# A minibinder against a SnoaL-like protein

The target was a SnoaL-like domain-containing protein, possibly represented by just one domain. Its binding site combined helices, strands and loops, with aromatic side chains lying among polar and charged ones.

Target sequence: MAYANTLETMLAKQDIADCLARYARGVDRADGELLHSCYFDDSIEEHGSTYSGPARAYIDGAIERMKGGDVMGHYLCNLHVEFESDSLAYAECYVLTFARFAKAGEKWDTLTGGRIVDRFEKRDGEWRIAHRKITLDWNRDMPMAETWCLGLFKPEDPRMHIGEKGKGDLSYSRF

Starting binder, 65 residues: GRLFTPKEINSIYFQMKDIVKIIDERGLSELEEFTITLKSDPDFKLKVTGDEAARAANFLANVMV

In silico complex, binder last:
């Protein structure tokens, strides 16, 4: 396995990183078009003992859960890519996932550490996830204590942009 | 174990969220038991406590997307 980059592997790594960024953006905003752009029509998603099968169908179902959910953020880091050929790569990244949920009338903020383990393929000039598996490495659940940095940020101020699900999020605007 | 279709996963997720809401609204103990069912599989029955439902809903929201 060679770790030195060529121009081709540098461009491919950037395309893979961009695909993973589209995934995180798509899941956090419940953006189905963006999520589907990360996979091929025949891609496979494996989620432990609950699902193994077409990623397209899994993503369609997941969009409904994400639309009904509270705050979520996926933070991807430590991308590691090993190329088997000009069109086949194995990628791993660490993911830290923040999610808020309600339990017994109280809101909880959760942090879950895992890894996304992907087989990437290049088809028709584009790198996408062909087969995804995940690991669940650790988790912390905490009662919500959101003071916006002890009142430094004022979320009710109309100049403050609070992230949101869907196309109303600031990131879809052009200013 | 059993693999679920995407529609079954959604049904399980939203039932678990409803369980958590019911506990909150009625002041029930997290140890109260509820049954998850599936229209697609009438023999499927999964008993869960409120605490289990909350943890499972969080898992489905966090790591399955």
């Amino acid at each position: 396995m060679a770790y030195a980059n060529t121009l081709e592997t540098m461009l491919a790594k950037q395309d893979i990183a961009d695909c993973l960024a589209r995934y995180a953006r798509g899941v956090d905003r419940a953006d189905g078009e963006l999520l589907h752009s990360c996979y091929f029509d025949d891609s496979i998603e494996e989620h432990g003992s609950t699902y193994s099968g077409p990623a397209r169908a899994y993503i369609d179902g997941a969009i409904e859960r994400m639309k009904g959910g509270d705050v979520m953020g996926h933070y991807l880091c430590n991308l590691h890519v090993e190329f088997e050929s000009d069109s086949l790569a194995y990628a791993e990244c660490y993911v830290l996932t923040f999610a808020r949920f309600a339990k017994a009338g109280e809101k909880w903020d959760t942090l879950t550490g895992g890894r996304i383990v992907d087989r990437f393929e290049k088809r028709d000039g584009e790198w996408r996830i062909a087969h995804r598996k995940i690991t669940l490495d650790w988790n912390r659940d905490m009662p919500m204590a959101e003071t916006w940095c002890l009142g430094l940020f004022k979320p009710e101020d109309p100049r403050m942009h609070i992230g949101e699900k869907g196309k109303g999020d600031l990131s879809y605007s052009r200013f | 174990g059993r693999l679920f279709t995407p529609k079954e996963i959604n049904s399980i997720y939203f039932q678990m969220k409803d369980i958590v809401k019911i506990i909150d609204e009625r002041g029930l103990s997290e140890l109260e038991e509820f049954t998850i069912t599936l229209k697609s599989d009438p023999d499927f029955k999964l008993k869960v406590t409120g605490d289990e439902a909350a943890r499972a809903a969080n898992f489905l929201a966090n790591v399955m997307v």

All structures and outcomes here were computed rather than measured, and real binding may differ. Each variant was built on the running best and compared with it. Edited residues always belong to the binder, and the partners they touch to the target.

## The binder's helices

Phe59Ala removed an aromatic ring from helix 2, where it had rested against target Leu136. Predicted binding was improved, and the edit was kept. Ala59 had no lasting contact, but binder Ala54 reached target Phe101 and Leu3 reached Thr50, while Pro6 lost Ala57 and Tyr58. Removing the ring may have let the binder settle differently.

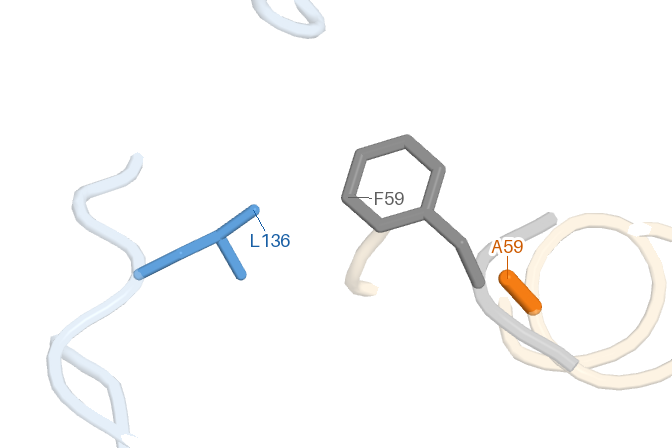
Phe59Ala beside target Leu136, with the old side chain gray, the new one orange and target residues blue. Throughout, dashed lines are the polar contacts of just the one model drawn; some don't hold up in repeat predictions, and the text doesn't count them.

Ile9Gln changed a helix 1 residue that lay against target Tyr51 and Arg65. The result was a large predicted loss. No reliable bound arrangement emerged, probably because a polar amide was a poor substitute for hydrocarbon beside the tyrosine ring.

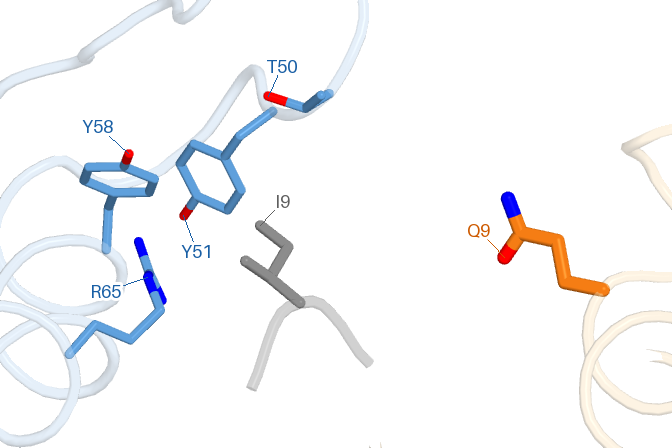
Ile9Gln with target Thr50, Tyr51, Tyr58 and Arg65.

Asp24Glu and Leu60Gln came together. Asp24 had hydrogen-bonded to the backbone of target Gly105, and Leu60 had used its own backbone to bond to Arg65. The pair underperformed in silico. Glu24 merely leaned on Gly105, Gln60 had no persistent partner, and binder Lys17 and Asn58 also lost hydrogen bonds. These losses plausibly mattered, though neither edit could be singled out.

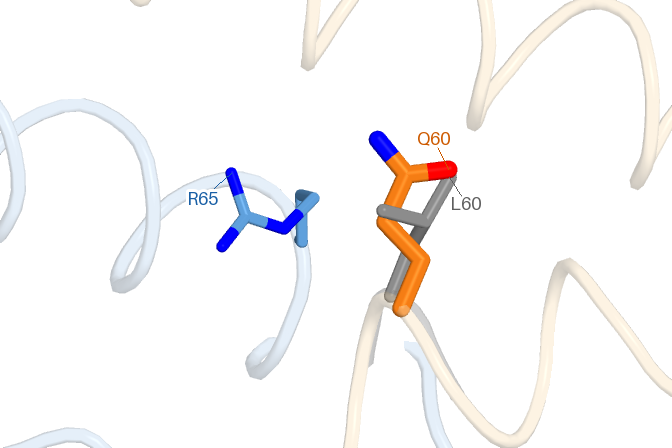
Leu60Gln with target Arg65.

Ile9Leu was paired with Ala61Gly. Ile9 had touched target Tyr51 and Arg65, while Ala61 only grazed Arg65, Met66, Gly69 and Met72. This brought a large predicted gain, and both edits entered the running best. Leu9 stayed on Tyr51, and binder Gly61 remained a marginal contact. Elsewhere, Leu3 gained target Ser52, Pro6 regained Ala57 and Asn62 reached Thr97, while Met64 lost some packing. A reshaped hydrophobic side chain or a freer backbone might have improved the seating; their shares were unresolved.

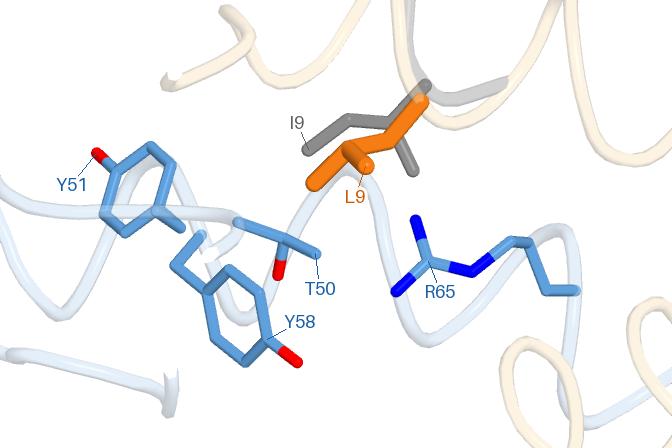
Ile9Leu with target Thr50, Tyr51, Tyr58 and Arg65.

## The terminal loops and helix 1

Leu3Tyr and Tyr13Gln were tried together. Leu3, in the N-terminal loop, had covered target Thr50, Tyr51 and Ser52; Tyr13, in helix 1, had lain against Arg65 and hydrogen-bonded to its backbone. Predicted binding was sharply reduced. The binder could not be placed with confidence, leaving no contacts to show which edit was responsible.

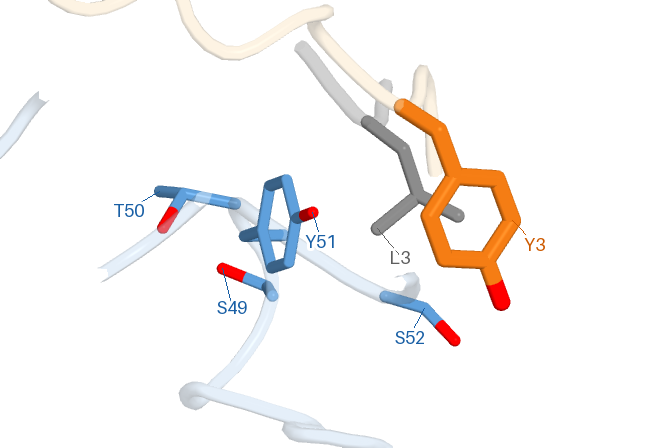
Leu3Tyr with target Ser49, Thr50, Tyr51 and Ser52.

Leu3Tyr alone changed just the residue on that Thr50–Ser52 strand. It underperformed in silico. Tyr3 kept those partners and added Ser49, but at the far end of the binder, contacts shifted: Asn62 traded target Thr97 and Ala99 for Met72 and His74, and Met64 gained Tyr23 but lost its backbone bond to Thr97. That rearrangement may have outweighed the wider coverage.

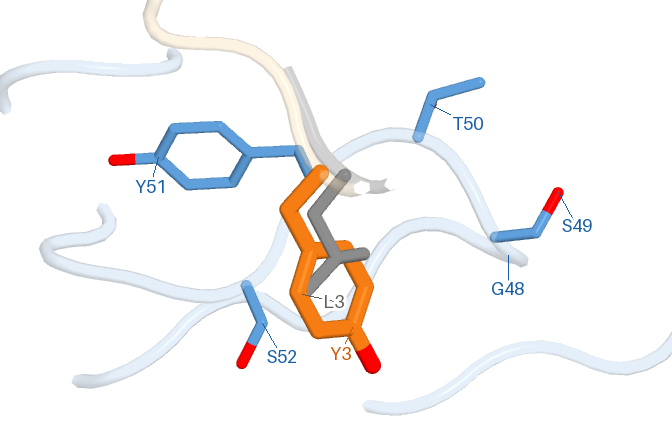
Leu3Tyr with the target stretch from Gly48 to Ser52.

Met64Glu put a charge in the C-terminal loop, where methionine had touched target Leu136 and made a backbone hydrogen bond to Thr97. This gave a predicted loss. Glu64 only brushed His47, Thr97 and Thr112, suggesting that in this setting the carboxylate found no partner to repay the lost contacts.

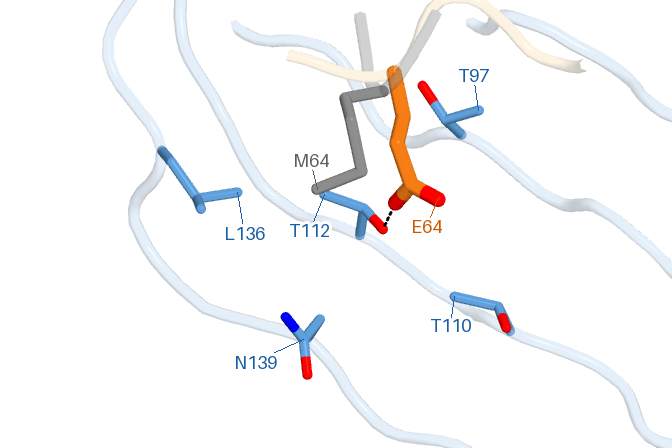
Met64Glu with target Thr97, Thr110, Thr112, Leu136 and Asn139.

Tyr13Gln by itself replaced the ring that had packed and hydrogen-bonded with target Arg65. The predicted loss was large, and no trustworthy complex formed. Glutamine can hydrogen-bond, but it probably lacked the reach and broad aromatic face that suited the arginine.

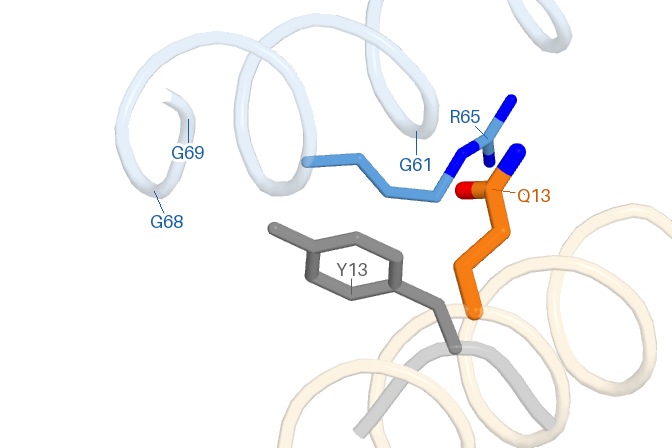
Tyr13Gln with target Gly61, Arg65, Gly68 and Gly69.

Leu3Tyr, Tyr13Gln and Met64Glu were then combined, altering the contacts with target Thr50–Ser52, Arg65, and Thr97 and Leu136, respectively. The variant underperformed badly in silico. Its placement was uncertain, as with Gln13 alone.

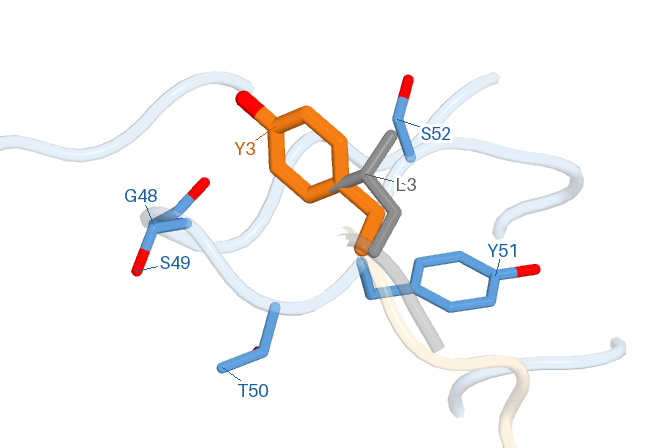
Leu3Tyr with target Gly48, Ser49, Thr50, Tyr51 and Ser52.

Another variant joined Leu3Tyr and Tyr13Gln, at those same strand and Arg65 contacts, to Lys21Glu, at a helix 1 position without a regular partner. Predicted binding was greatly reduced. No dependable pose appeared, so the charge reversal evidently did not make up for the missing ring.

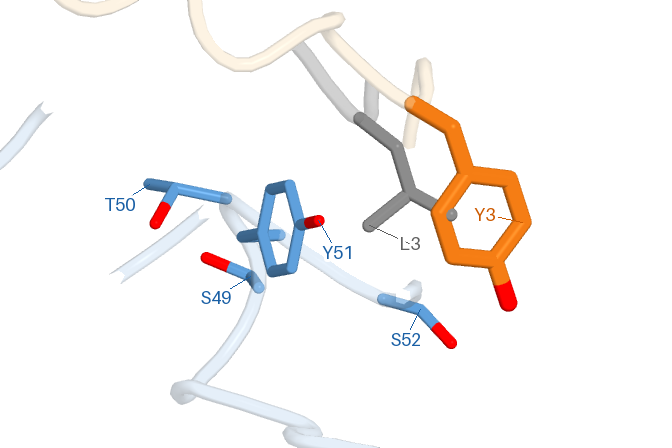
Leu3Tyr beside target residues Ser49 through Ser52.

Lys7Glu was likewise combined with Leu3Tyr and Tyr13Gln. Unlike Leu3 on the strand and Tyr13 on target Arg65, Lys7 had touched nothing consistently. A large predicted loss followed, again without a credible pose. Gln13 could account for this on its own, so little was learned about Glu7.

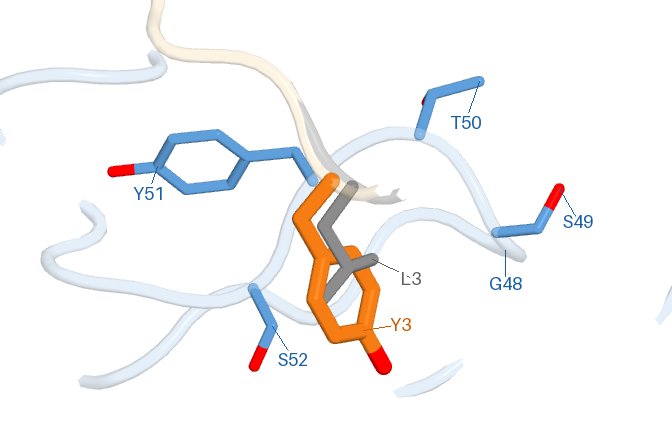
Leu3Tyr beside target residues Gly48 through Ser52.

## Helix 2 at target Phe101 and Lys103

Asp51Glu lengthened an acidic side chain that had packed against target Lys103 and formed a salt bridge with it. Predicted binding was reduced. Glu51 still touched the lysine but lost the bridge, presumably because the extra methylene put the charge out of position.

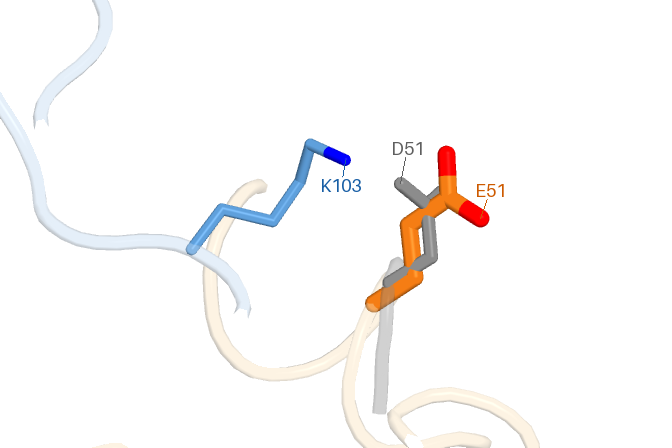
Asp51Glu with target Lys103.

Ala54Met enlarged a residue tucked against target Phe101 and Lys103. It produced a large predicted loss. The binder had no convincing placement, suggesting that a space suited to a methyl group could not hold methionine.

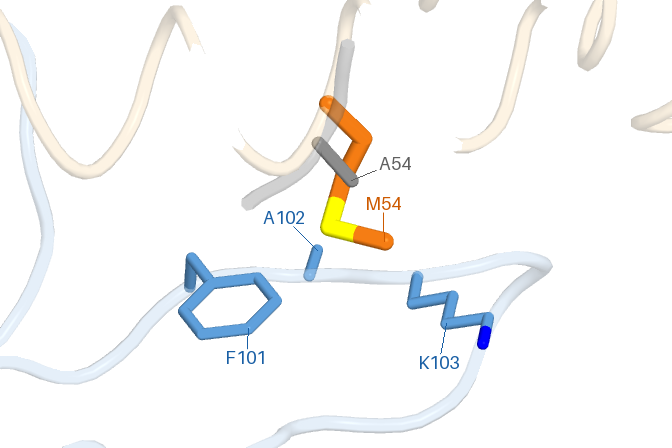
Ala54Met with target Phe101, Ala102 and Lys103.

## The loops and their neighbouring helices

Leu3Tyr was combined with Arg26Glu in helix 1 and Ala56Gly in helix 2. Only Leu3, on target Thr50–Ser52, had held steady contacts. Predicted binding was essentially unchanged, and the running best stayed. Tyr3 again added Ser49, while Glu26 and Gly56 found no partners. Binder Tyr13 lost its hydrogen bond to Arg65, and Met64 lost Thr97 and Leu136. The contacts did not explain why this fared better than Tyr3 alone.

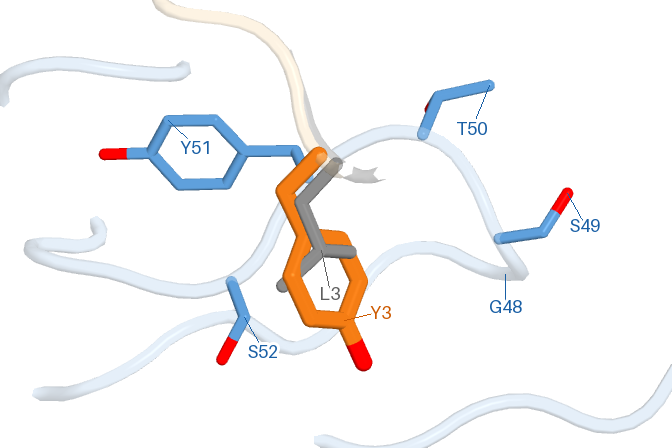
Leu3Tyr against the target segment Gly48–Ser52.

Leu3Tyr, Ala56Gly and Met64Glu formed another combination. Leu3 had covered target Thr50–Ser52, Ala56 had no stable partner, and Met64 had engaged Thr97 and Leu136. The variant outperformed the running best in silico, and all three edits were retained. Tyr3 extended to Ser49, and Glu64 now preserved both of methionine's contacts while adding a hydrogen bond to Thr112. Since Tyr3 and Glu64 had each been predicted losses alone, context apparently mattered. Gly56, though it had no lasting contact, may have helped the tail settle, but it was never tested separately.

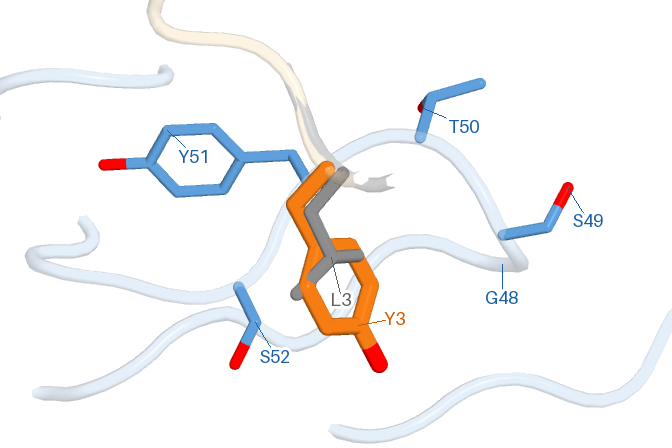
Leu3Tyr with target Gly48 and Ser49 and the Thr50–Ser52 strand.

Tyr3Trp and Leu9Gly changed the residues lying on target Ser49–Ser52 and on Tyr51 and Tyr58, respectively. Predicted binding was severely reduced, with no reliable pose. Glycine probably stripped away hydrophobic packing and loosened helix 1, although the bulkier tryptophan could also have contributed.

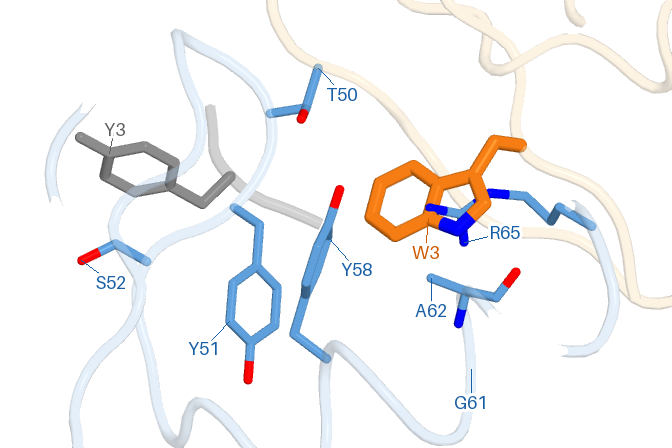
Tyr3Trp with target Thr50, Tyr51, Ser52, Tyr58 and Arg65.

## The overall best design

The best design carried Leu3Tyr, Ile9Leu, Ala56Gly, Phe59Ala, Ala61Gly and Met64Glu. It showed a large predicted gain over the start, with a confidently modelled interface.

Final sequence: GRYFTPKELNSIYFQMKDIVKIIDERGLSELEEFTITLKSDPDFKLKVTGDEAARGANALGNVEV

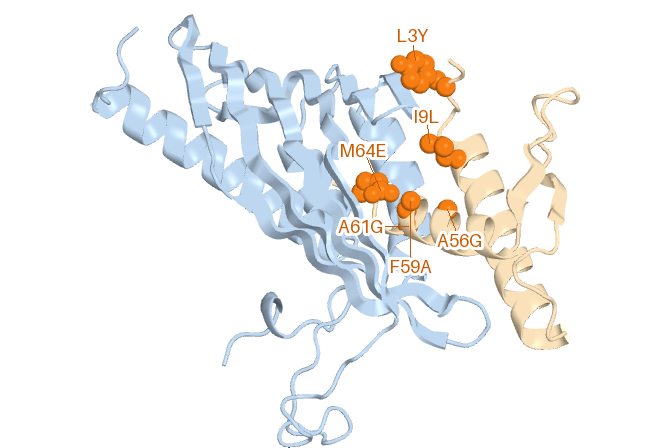
The whole final complex, with the target pale blue, the binder pale orange and side chains that differ from the start as orange spheres.

## What this target wants

The predictions favored a hydrophobic residue at binder position 9 against target Tyr51 and Tyr58, and tyrosine at 13 against target Arg65. Beside target Phe101 and Lys103, they favored a small alanine at 54 and a short, salt-bridging aspartate at 51. Alanine was preferred to phenylalanine at 59.

Both binder ends also carried the modelled interface. Phe4 paired its backbone with target Thr50, while residues 62–65 made backbone hydrogen bonds and Val65 nestled against target Val95, Ile116 and Ile134. Tyr3 and Glu64 were favored only together and with Gly56, and Leu9 and binder Gly61 were only tested as a pair.

The predictions argued against glutamine at 9 or 13, extra length at 51 and bulk at 54, and against the pairs Glu24 with Gln60 and Trp3 with Gly9.